# Side-chain variants of a minibinder against an HTH asnC-type domain-containing protein

The target was an HTH asnC-type domain-containing protein.

Target sequence: MAIDRLDARLLELLADEPRIGVLELSRRLGVARGTAQARLDRLTARGVIRGFGPQVDPAALGYPVTAFATLEIRQGQGNDVRAHLAAVPEVLELHTTTGSGDMLCRLVARSNADLQRVIDRVLGFEGIVRAATAIVMENPVPLRIVPLVRQAADDGDPP

Starting minibinder: GAAEIIIYDELVPEGYVVRYVLRFNLDDPEQRRSMPEIFEEFYNRFKDRKREAEREGRPAELSMRIEPDEPPYVLIIIILRIYKPRRRR

Predicted starting complex, target first:
């Protein structure tokens, strides 16, 4: 389902000021408080907003190194590999992918030296045969959503 | 920018192989300047791991080579092989 321009403004404000209250949100949007609340509830119920939570910087937790590992998985082991990796705290996300590798995961570590410990823990399950790990040098476009929100709202509006 | 670093890990029948591939752009002054320090950091890590493996009774081999890549890049490849322990009688 498409989002409209009001939805996009609401999502942008929440991205910029995550702790904004509904009253201030309605003032900024130029709508009644009930309208802002109803929009928020609808976006949440439809799954456009997946949740609210703090964004925690792994570097501030002592894990400044980020790397992406492409994993080659022994045939038939996918579910067990997923269970193994879900138990490794340094694995921040895991994807099943098409292409040359079977899975792609985002890892964090305390240092470049510590990264090998993390990789060894990932490979501690026999269902993972190989890993190719690329260390992140820069993150020039951090994870963000607002430009996509704006585009989605524009696509929903007639010229 | 910065040099590219890729770590390959593989379980093999005779043990375990870890390989660092360091890719440097020789036309980038920052990468040229940092190349010896980056190489030494990763090579010394493998030296330490080799020493640890040997202390645990596992033979290990450390090797390195330099390969040309598409100009102006060069690859420095550092390989650590850790073998299964020798059998005892």
């Amino acid at each position: 389902m498409a989002i409209d321009r009001l939805d996009a403004r609401l999502l942008e404000l929440l991205a910029d000021e995550p702790r904004i209250g509904v009253l201030e949100l309605s003032r900024r949007l130029g709508v009644a408080r009930g309208t802002a609340q109803a929009r928020l509830d609808r976006l949440t119920a439809r799954g456009v907003i997946r949740g609210f939570g703090p964004q925690v910087d792994p570097a501030a937790l002592g894990y400044p190194v980020t790397a992406f590992a492409t994993l080659e998985i022994r045939q038939g082991q996918g579910n067990d590999v997923r269970a193994h990796l879900a138990a490794v705290p340094e694995v921040l996300e895991l994807h099943t992918t098409t292409g040359s590798g079977d899975m792609l995961c985002r890892l964090v570590a305390r240092s470049n030296a510590d990264l090998q410990r993390v990789i060894d823990r990932v490979l501690g399950f026999e269902g993972i045969v190989r890993a190719a790990t690329a260390i992140v040098m820069e993150n020039p476009v951090p994870l963000r959503i607002v430009p996509l929100v704006r585009q989605a709202a524009d696509d929903g509006d007639p010229p | 920018g910065a040099a590219e670093i890729i770590i390959y890990d593989e379980l093999v029948p005779e043990g375990y192989v870890v390989r660092y591939v360091l890719r440097f752009n020789l036309d980038d002054p920052e990468q040229r300047r940092s190349m010896p320090e980056i190489f030494e950091e990763f090579y010394n890590r493998f030296k330490d791991r080799k020493r640890e493996a040997e202390r645990e009774g596992r033979p290990a081999e450390l090797s390195m080579r330099i390969e040309p890549d598409e100009p102006p890049y060069v690859l420095i490849i550092i390989i650590l092989r850790i073998y299964k322990p020798r059998r005892r009688r």

All structures and changes in binding described here were computed from modelled interfaces rather than measured.

## Ile7Asn and Asp9Met

Both mutations lay in the binder's first strand. Ile7 rested against target Ile119 and formed a backbone hydrogen bond with Thr133. Binder Asp9 paired with the backbone of target Ala131, hydrogen-bonded to Gln116 and touched Ile119 and Leu123, close to the like-charged Asp120.

The variant was expected to be a weaker binder than the starting design, which served as the reference. It could not be placed reliably on the target. A polar asparagine may have suited the hydrophobic target Ile119 poorly, but the two mutations' effects could not be separated.

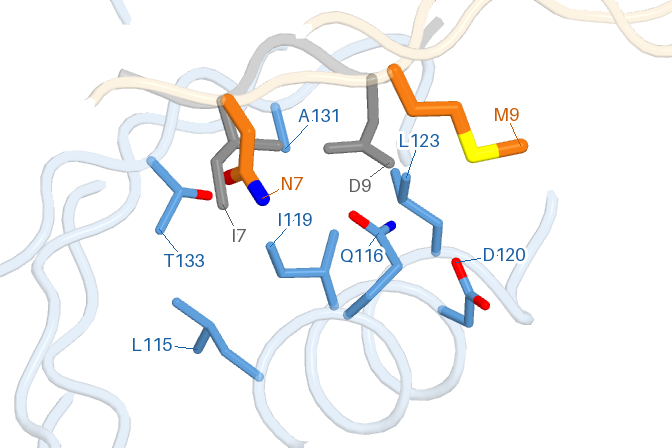
Ile7Asn and Asp9Met laid onto the reference pose, with old side chains gray, new ones orange, and target residues including Gln116, Ile119 and Asp120 blue. These views use one predicted model apiece and draw its polar contacts as dashes; only those that persist from model to model count as bonds in the text.

## Tyr8Phe

Tyr8, in the same binder strand, lay against target Ala132, and phenylalanine removed only its hydroxyl. A weaker binder was predicted, with an uncertain position on the target. The tyrosine's contacts did not explain why the hydroxyl should matter.

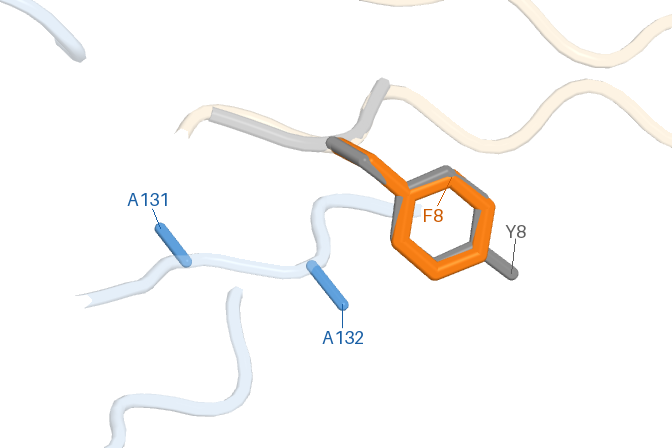
Tyr8Phe beside target Ala131 and Ala132.

## Glu10Ile

Isoleucine replaced the binder's first-strand Glu10, which lay alongside target Arg130 and formed a salt bridge with it. This variant was expected to bind more weakly than the reference. No dependable complex emerged, plausibly because a hydrocarbon side chain could not complement the arginine's charge.

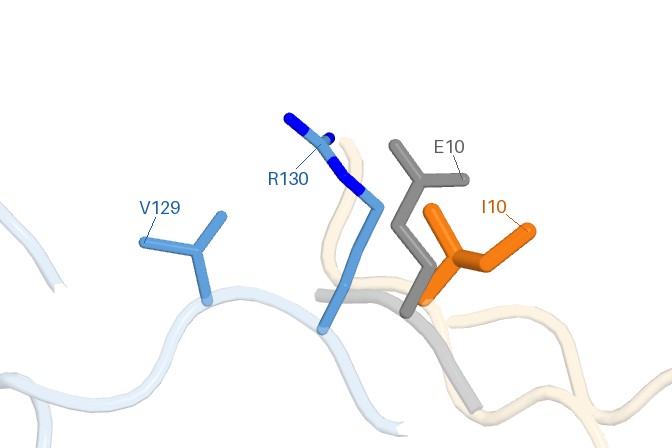
Glu10Ile laid onto the reference pose, near target Val129 and Arg130.

## Ile5Tyr and Phe42Tyr

Ile5, in the binder's first strand, met target Ile135 through both packing and a backbone hydrogen bond. Phe42, in the binder's first helix, grazed target Asn112. With tyrosine at both positions, predicted binding weakened. The new contacts were uncertain, and added bulk or polarity at either site could have been responsible.

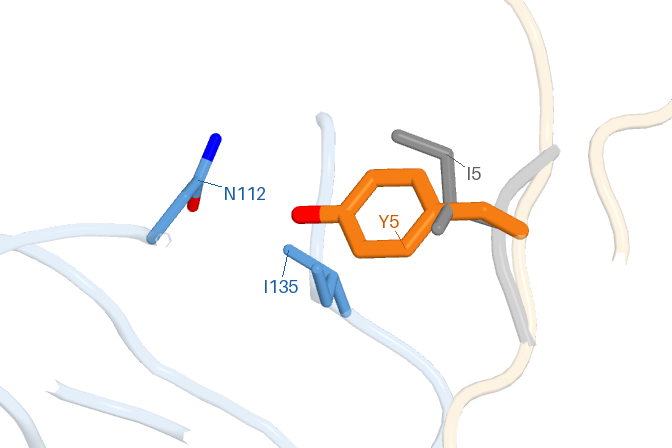
Ile5Tyr laid onto the reference pose, with target Asn112 and Ile135.

## Ala3Ser and Arg49Tyr

Binder Ala3, early in the first strand, brushed target Met137. In the binder's helix, Arg49 leaned on target Gln116 and formed a salt bridge with Asp120.

The variant was expected to bind about as well as the reference and was not kept. Ser3 had no persistent contact, while Tyr49 still touched target Gln116 and hydrogen-bonded to Asp120. Binder Ile5, Tyr16 and Phe42 gained contacts with target Met137, Leu123 and Ile135, respectively. These interactions may have offset the lost salt bridge.

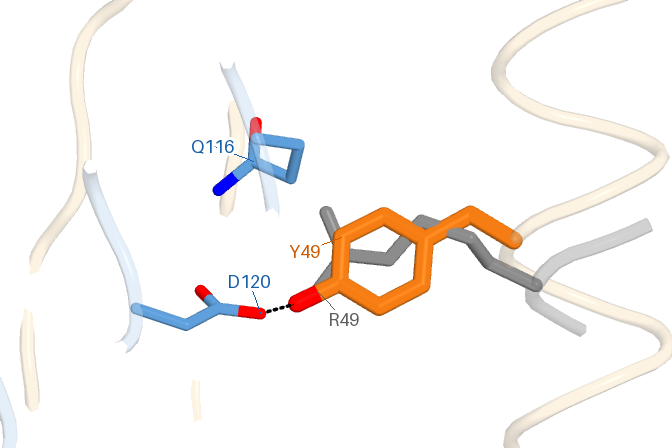
Arg49Tyr with target Gln116 and Asp120.

## Glu10His

Histidine took the place of binder Glu10, the salt-bridge partner of target Arg130. The prediction was for a weaker binder, with no well-defined placement. Histidine is polar but mostly neutral, so this result, together with Glu10Ile, suggested that the position needed a negative charge.

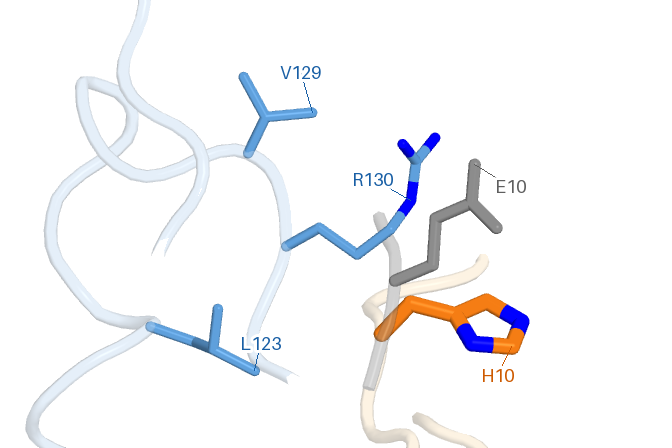
Glu10His near target Leu123, Val129 and Arg130.

## Glu41Arg

This mutation reversed the charge of Glu41, a residue in the binder's helix with no lasting target contact. Binding was expected to weaken. The complex could not be modelled with confidence, and the reference's contacts offered no explanation.

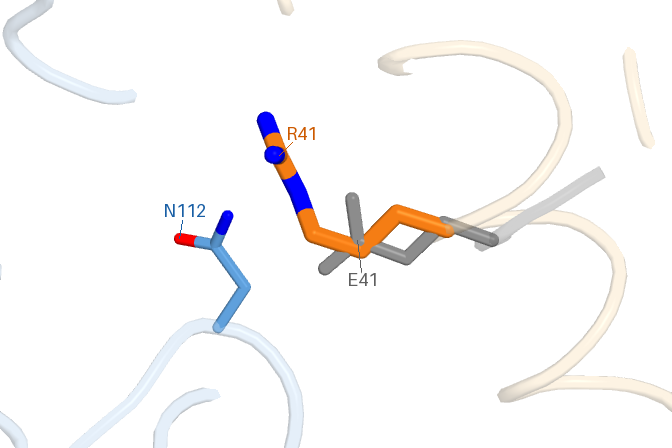
Glu41Arg and target Asn112.

## Ile7Val

Valine shortened binder Ile7, the strand residue against target Ile119, by one carbon. The variant was expected to be a weaker binder, and its arrangement on the target was unresolved. Since valine is also hydrophobic and well suited to strands, the loss probably reflected a poorer fit.

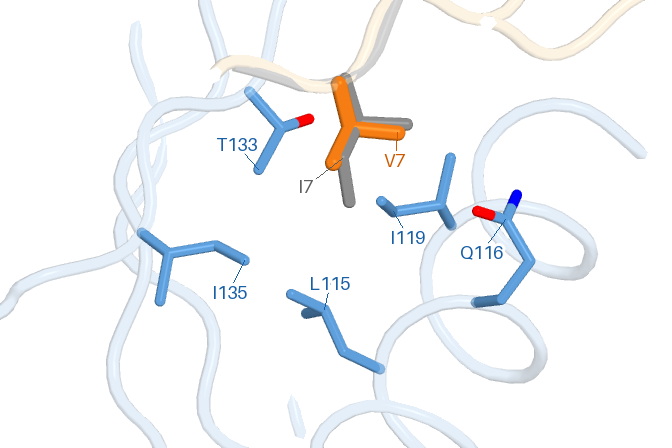
Ile7Val among target Leu115, Ile119, Thr133 and Ile135.

## Phe42Pro and Arg49Ala

Both mutations fell in the binder's helix, where Phe42 lightly touched target Asn112 and Arg49 engaged target Gln116 and Asp120. The pair gave weaker predicted binding, without a trustworthy model of the complex. Proline tends to disrupt helices and alanine cannot form a salt bridge, so either could have contributed.

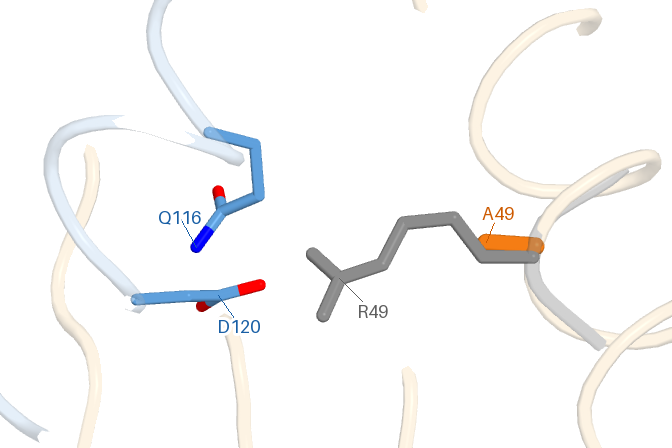
Arg49Ala laid onto the reference pose, beside target Gln116 and Asp120.

## Ile6Val

Valine replaced Ile6, a residue of the binder's first strand that only skimmed target Thr133. Expected binding was essentially unchanged, and the reference stood. Val6 made the same marginal contact, suggesting that the missing carbon had contributed little.

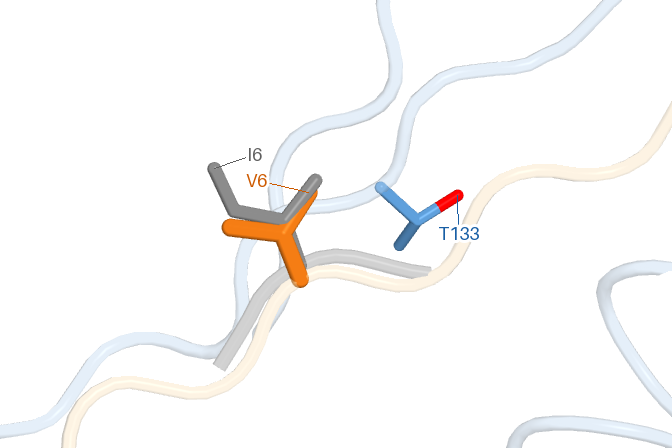
Ile6Val next to target Thr133.

## Ile7Trp

Tryptophan put a large aromatic side chain where binder Ile7 had met target Ile119. A weaker binder was expected, and no reliable bound structure was obtained. Taken with the valine and asparagine variants, this suggested a site sensitive to both size and shape.

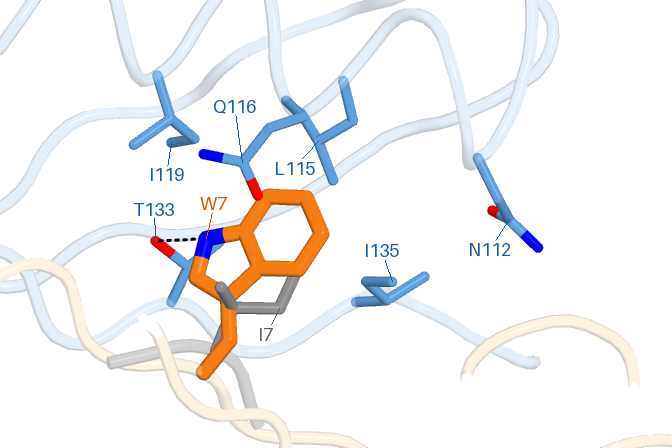
Ile7Trp among target Leu115, Gln116, Ile119 and Ile135.

## Arg45Ile

Isoleucine replaced Arg45 in the binder's helix. The arginine had lain against target Asn112 and Ala113 and hydrogen-bonded to the Asn112 backbone.

This variant was expected to be a far stronger binder and became the reference. Ile45 lost the hydrogen bond but kept both packing contacts. Binder Glu41 and Phe42 now settled against target Asn112, with Glu41 also hydrogen-bonding to it. A compact hydrophobic side chain probably let the binder and target helices fit together better than the long, charged arginine had.

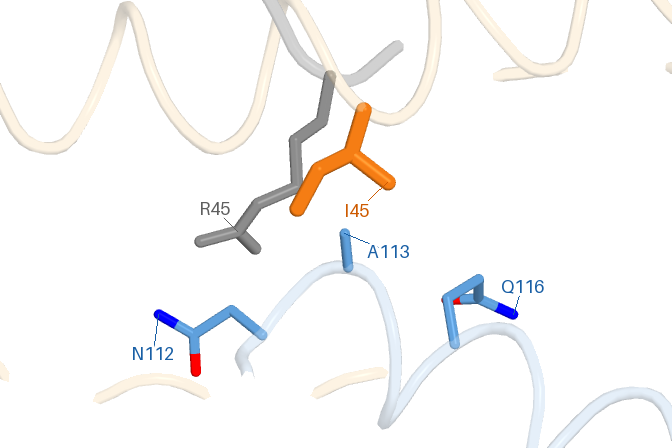
Arg45Ile with target Asn112, Ala113 and Gln116.

## Asp9His and Leu75Arg

Binder Asp9 contacted target Gln116, Ile119, Leu123 and Ala131 while sitting near the negative Asp120. Leu75, in the binder's fourth strand, had no regular target partner.

Predicted binding was comparable to that of the Arg45Ile reference, and neither mutation was retained. His9 kept only the backbone bond to target Ala131, and Arg75 made no sustained contact. Binder Leu11 gained contact with target Glu126, as did binder Ile45 with target Gln116. These gains and the relief of charge repulsion may have balanced the lost interactions.

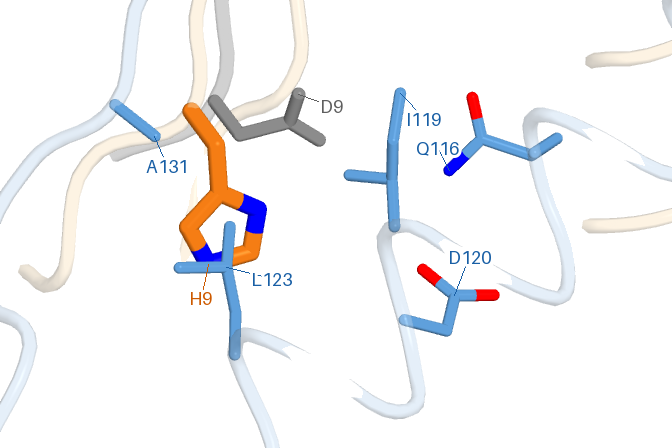
Asp9His with target Gln116, Ile119, Asp120, Leu123 and Ala131.

## Leu11Arg and Arg49Lys

Leu11, in the binder's first strand, held target Val129 through a backbone hydrogen bond alone. The binder's helical Arg49 touched target Gln116 and paired with the charge of Asp120.

Together the mutations were expected to give a stronger binder, and both joined Arg45Ile in the reference. Arg11 preserved the backbone bond, lay against target Glu126 and hydrogen-bonded to the backbones of Leu123, Phe125 and Ile128. Binder Lys49 kept the salt bridge but lost contact with target Gln116. Arginine can donate hydrogen bonds to several carbonyls where a helix gives way to a loop, a plausible source of the gain, although neither mutation was tested alone.

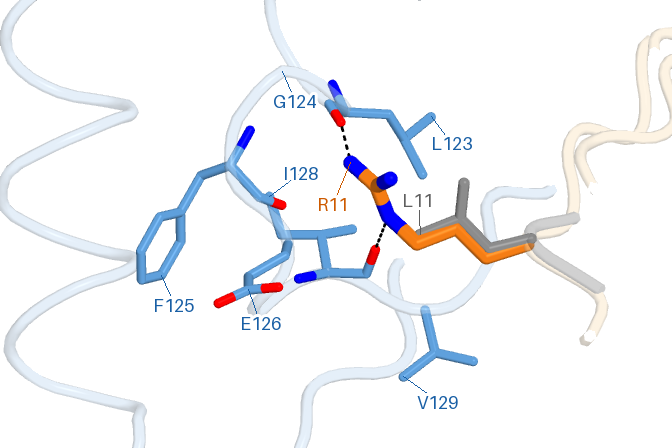
Leu11Arg beside target Leu123, Phe125, Glu126, Ile128 and Val129.

## Ala3Ser and Val18Ile

Binder Ala3 made glancing contact with target Met137, and Val18, in the binder's second strand, scarcely reached target Gln116.

Stronger binding was predicted, and both mutations were carried forward. Ser3 remained marginal, whereas Ile18 rested against target Gln116. Binder Lys49 also came to touch that glutamine, and binder Ile5 reached target Met137. The longer side chain at position 18 may have filled a gap, but a contribution from the serine could not be excluded.

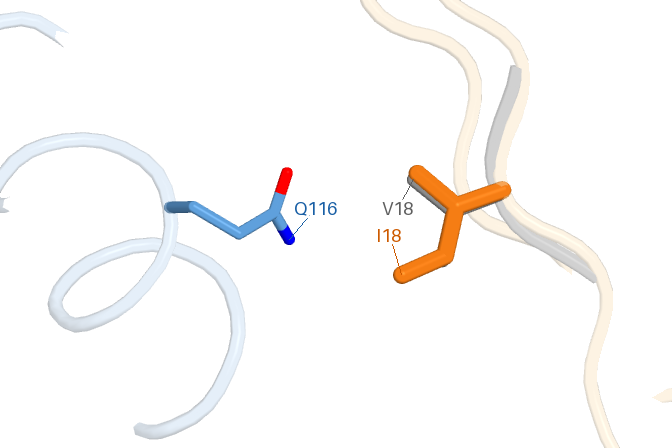
Val18Ile with target Gln116.

## The final design

The best design combined Ala3Ser, Leu11Arg, Val18Ile, Arg45Ile and Arg49Lys, and was expected to be a far stronger binder than the starting design.

Final sequence: GASEIIIYDERVPEGYVIRYVLRFNLDDPEQRRSMPEIFEEFYNIFKDKKREAEREGRPAELSMRIEPDEPPYVLIIIILRIYKPRRRR

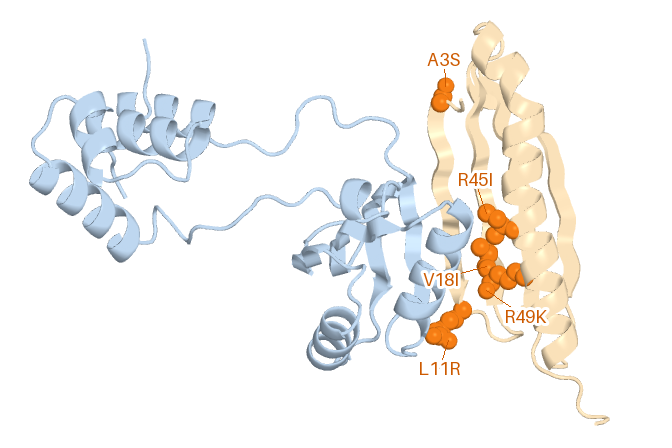
The final complex, with the target pale blue, the binder pale orange and the side chains that differ from the start as orange spheres.

## What the predictions favored

The predictions favored a binder strand paired with the target's strand, with binder positions 5, 7, 9 and 11 making backbone bonds to target Ile135, Thr133, Ala131 and Val129, respectively. The preferred side chains were isoleucine at 5 and 7 for hydrophobic packing, tyrosine at 8, and glutamate at 10 opposite target Arg130. The best design also placed arginine at 11, within reach of the target's loop backbone.

Against the target's helix, the largest predicted gain came from a compact hydrophobic residue at binder position 45, with binder Glu41 and Phe42 meeting target Asn112. In the final model, binder Ile18, Tyr20, Ile45 and Lys49 surrounded target Gln116. Position 49 appeared to suit a positive charge or a hydrogen-bond donor facing target Asp120.

The single changes to avoid in the binder were shrinking or enlarging Ile7, removing the Tyr8 hydroxyl, neutralizing Glu10 and reversing the charge of Glu41. Tyrosines at 5 and 42, asparagine at 7 with methionine at 9, and a helical proline at 42 with alanine at 49 were also disfavored, though tested only as pairs.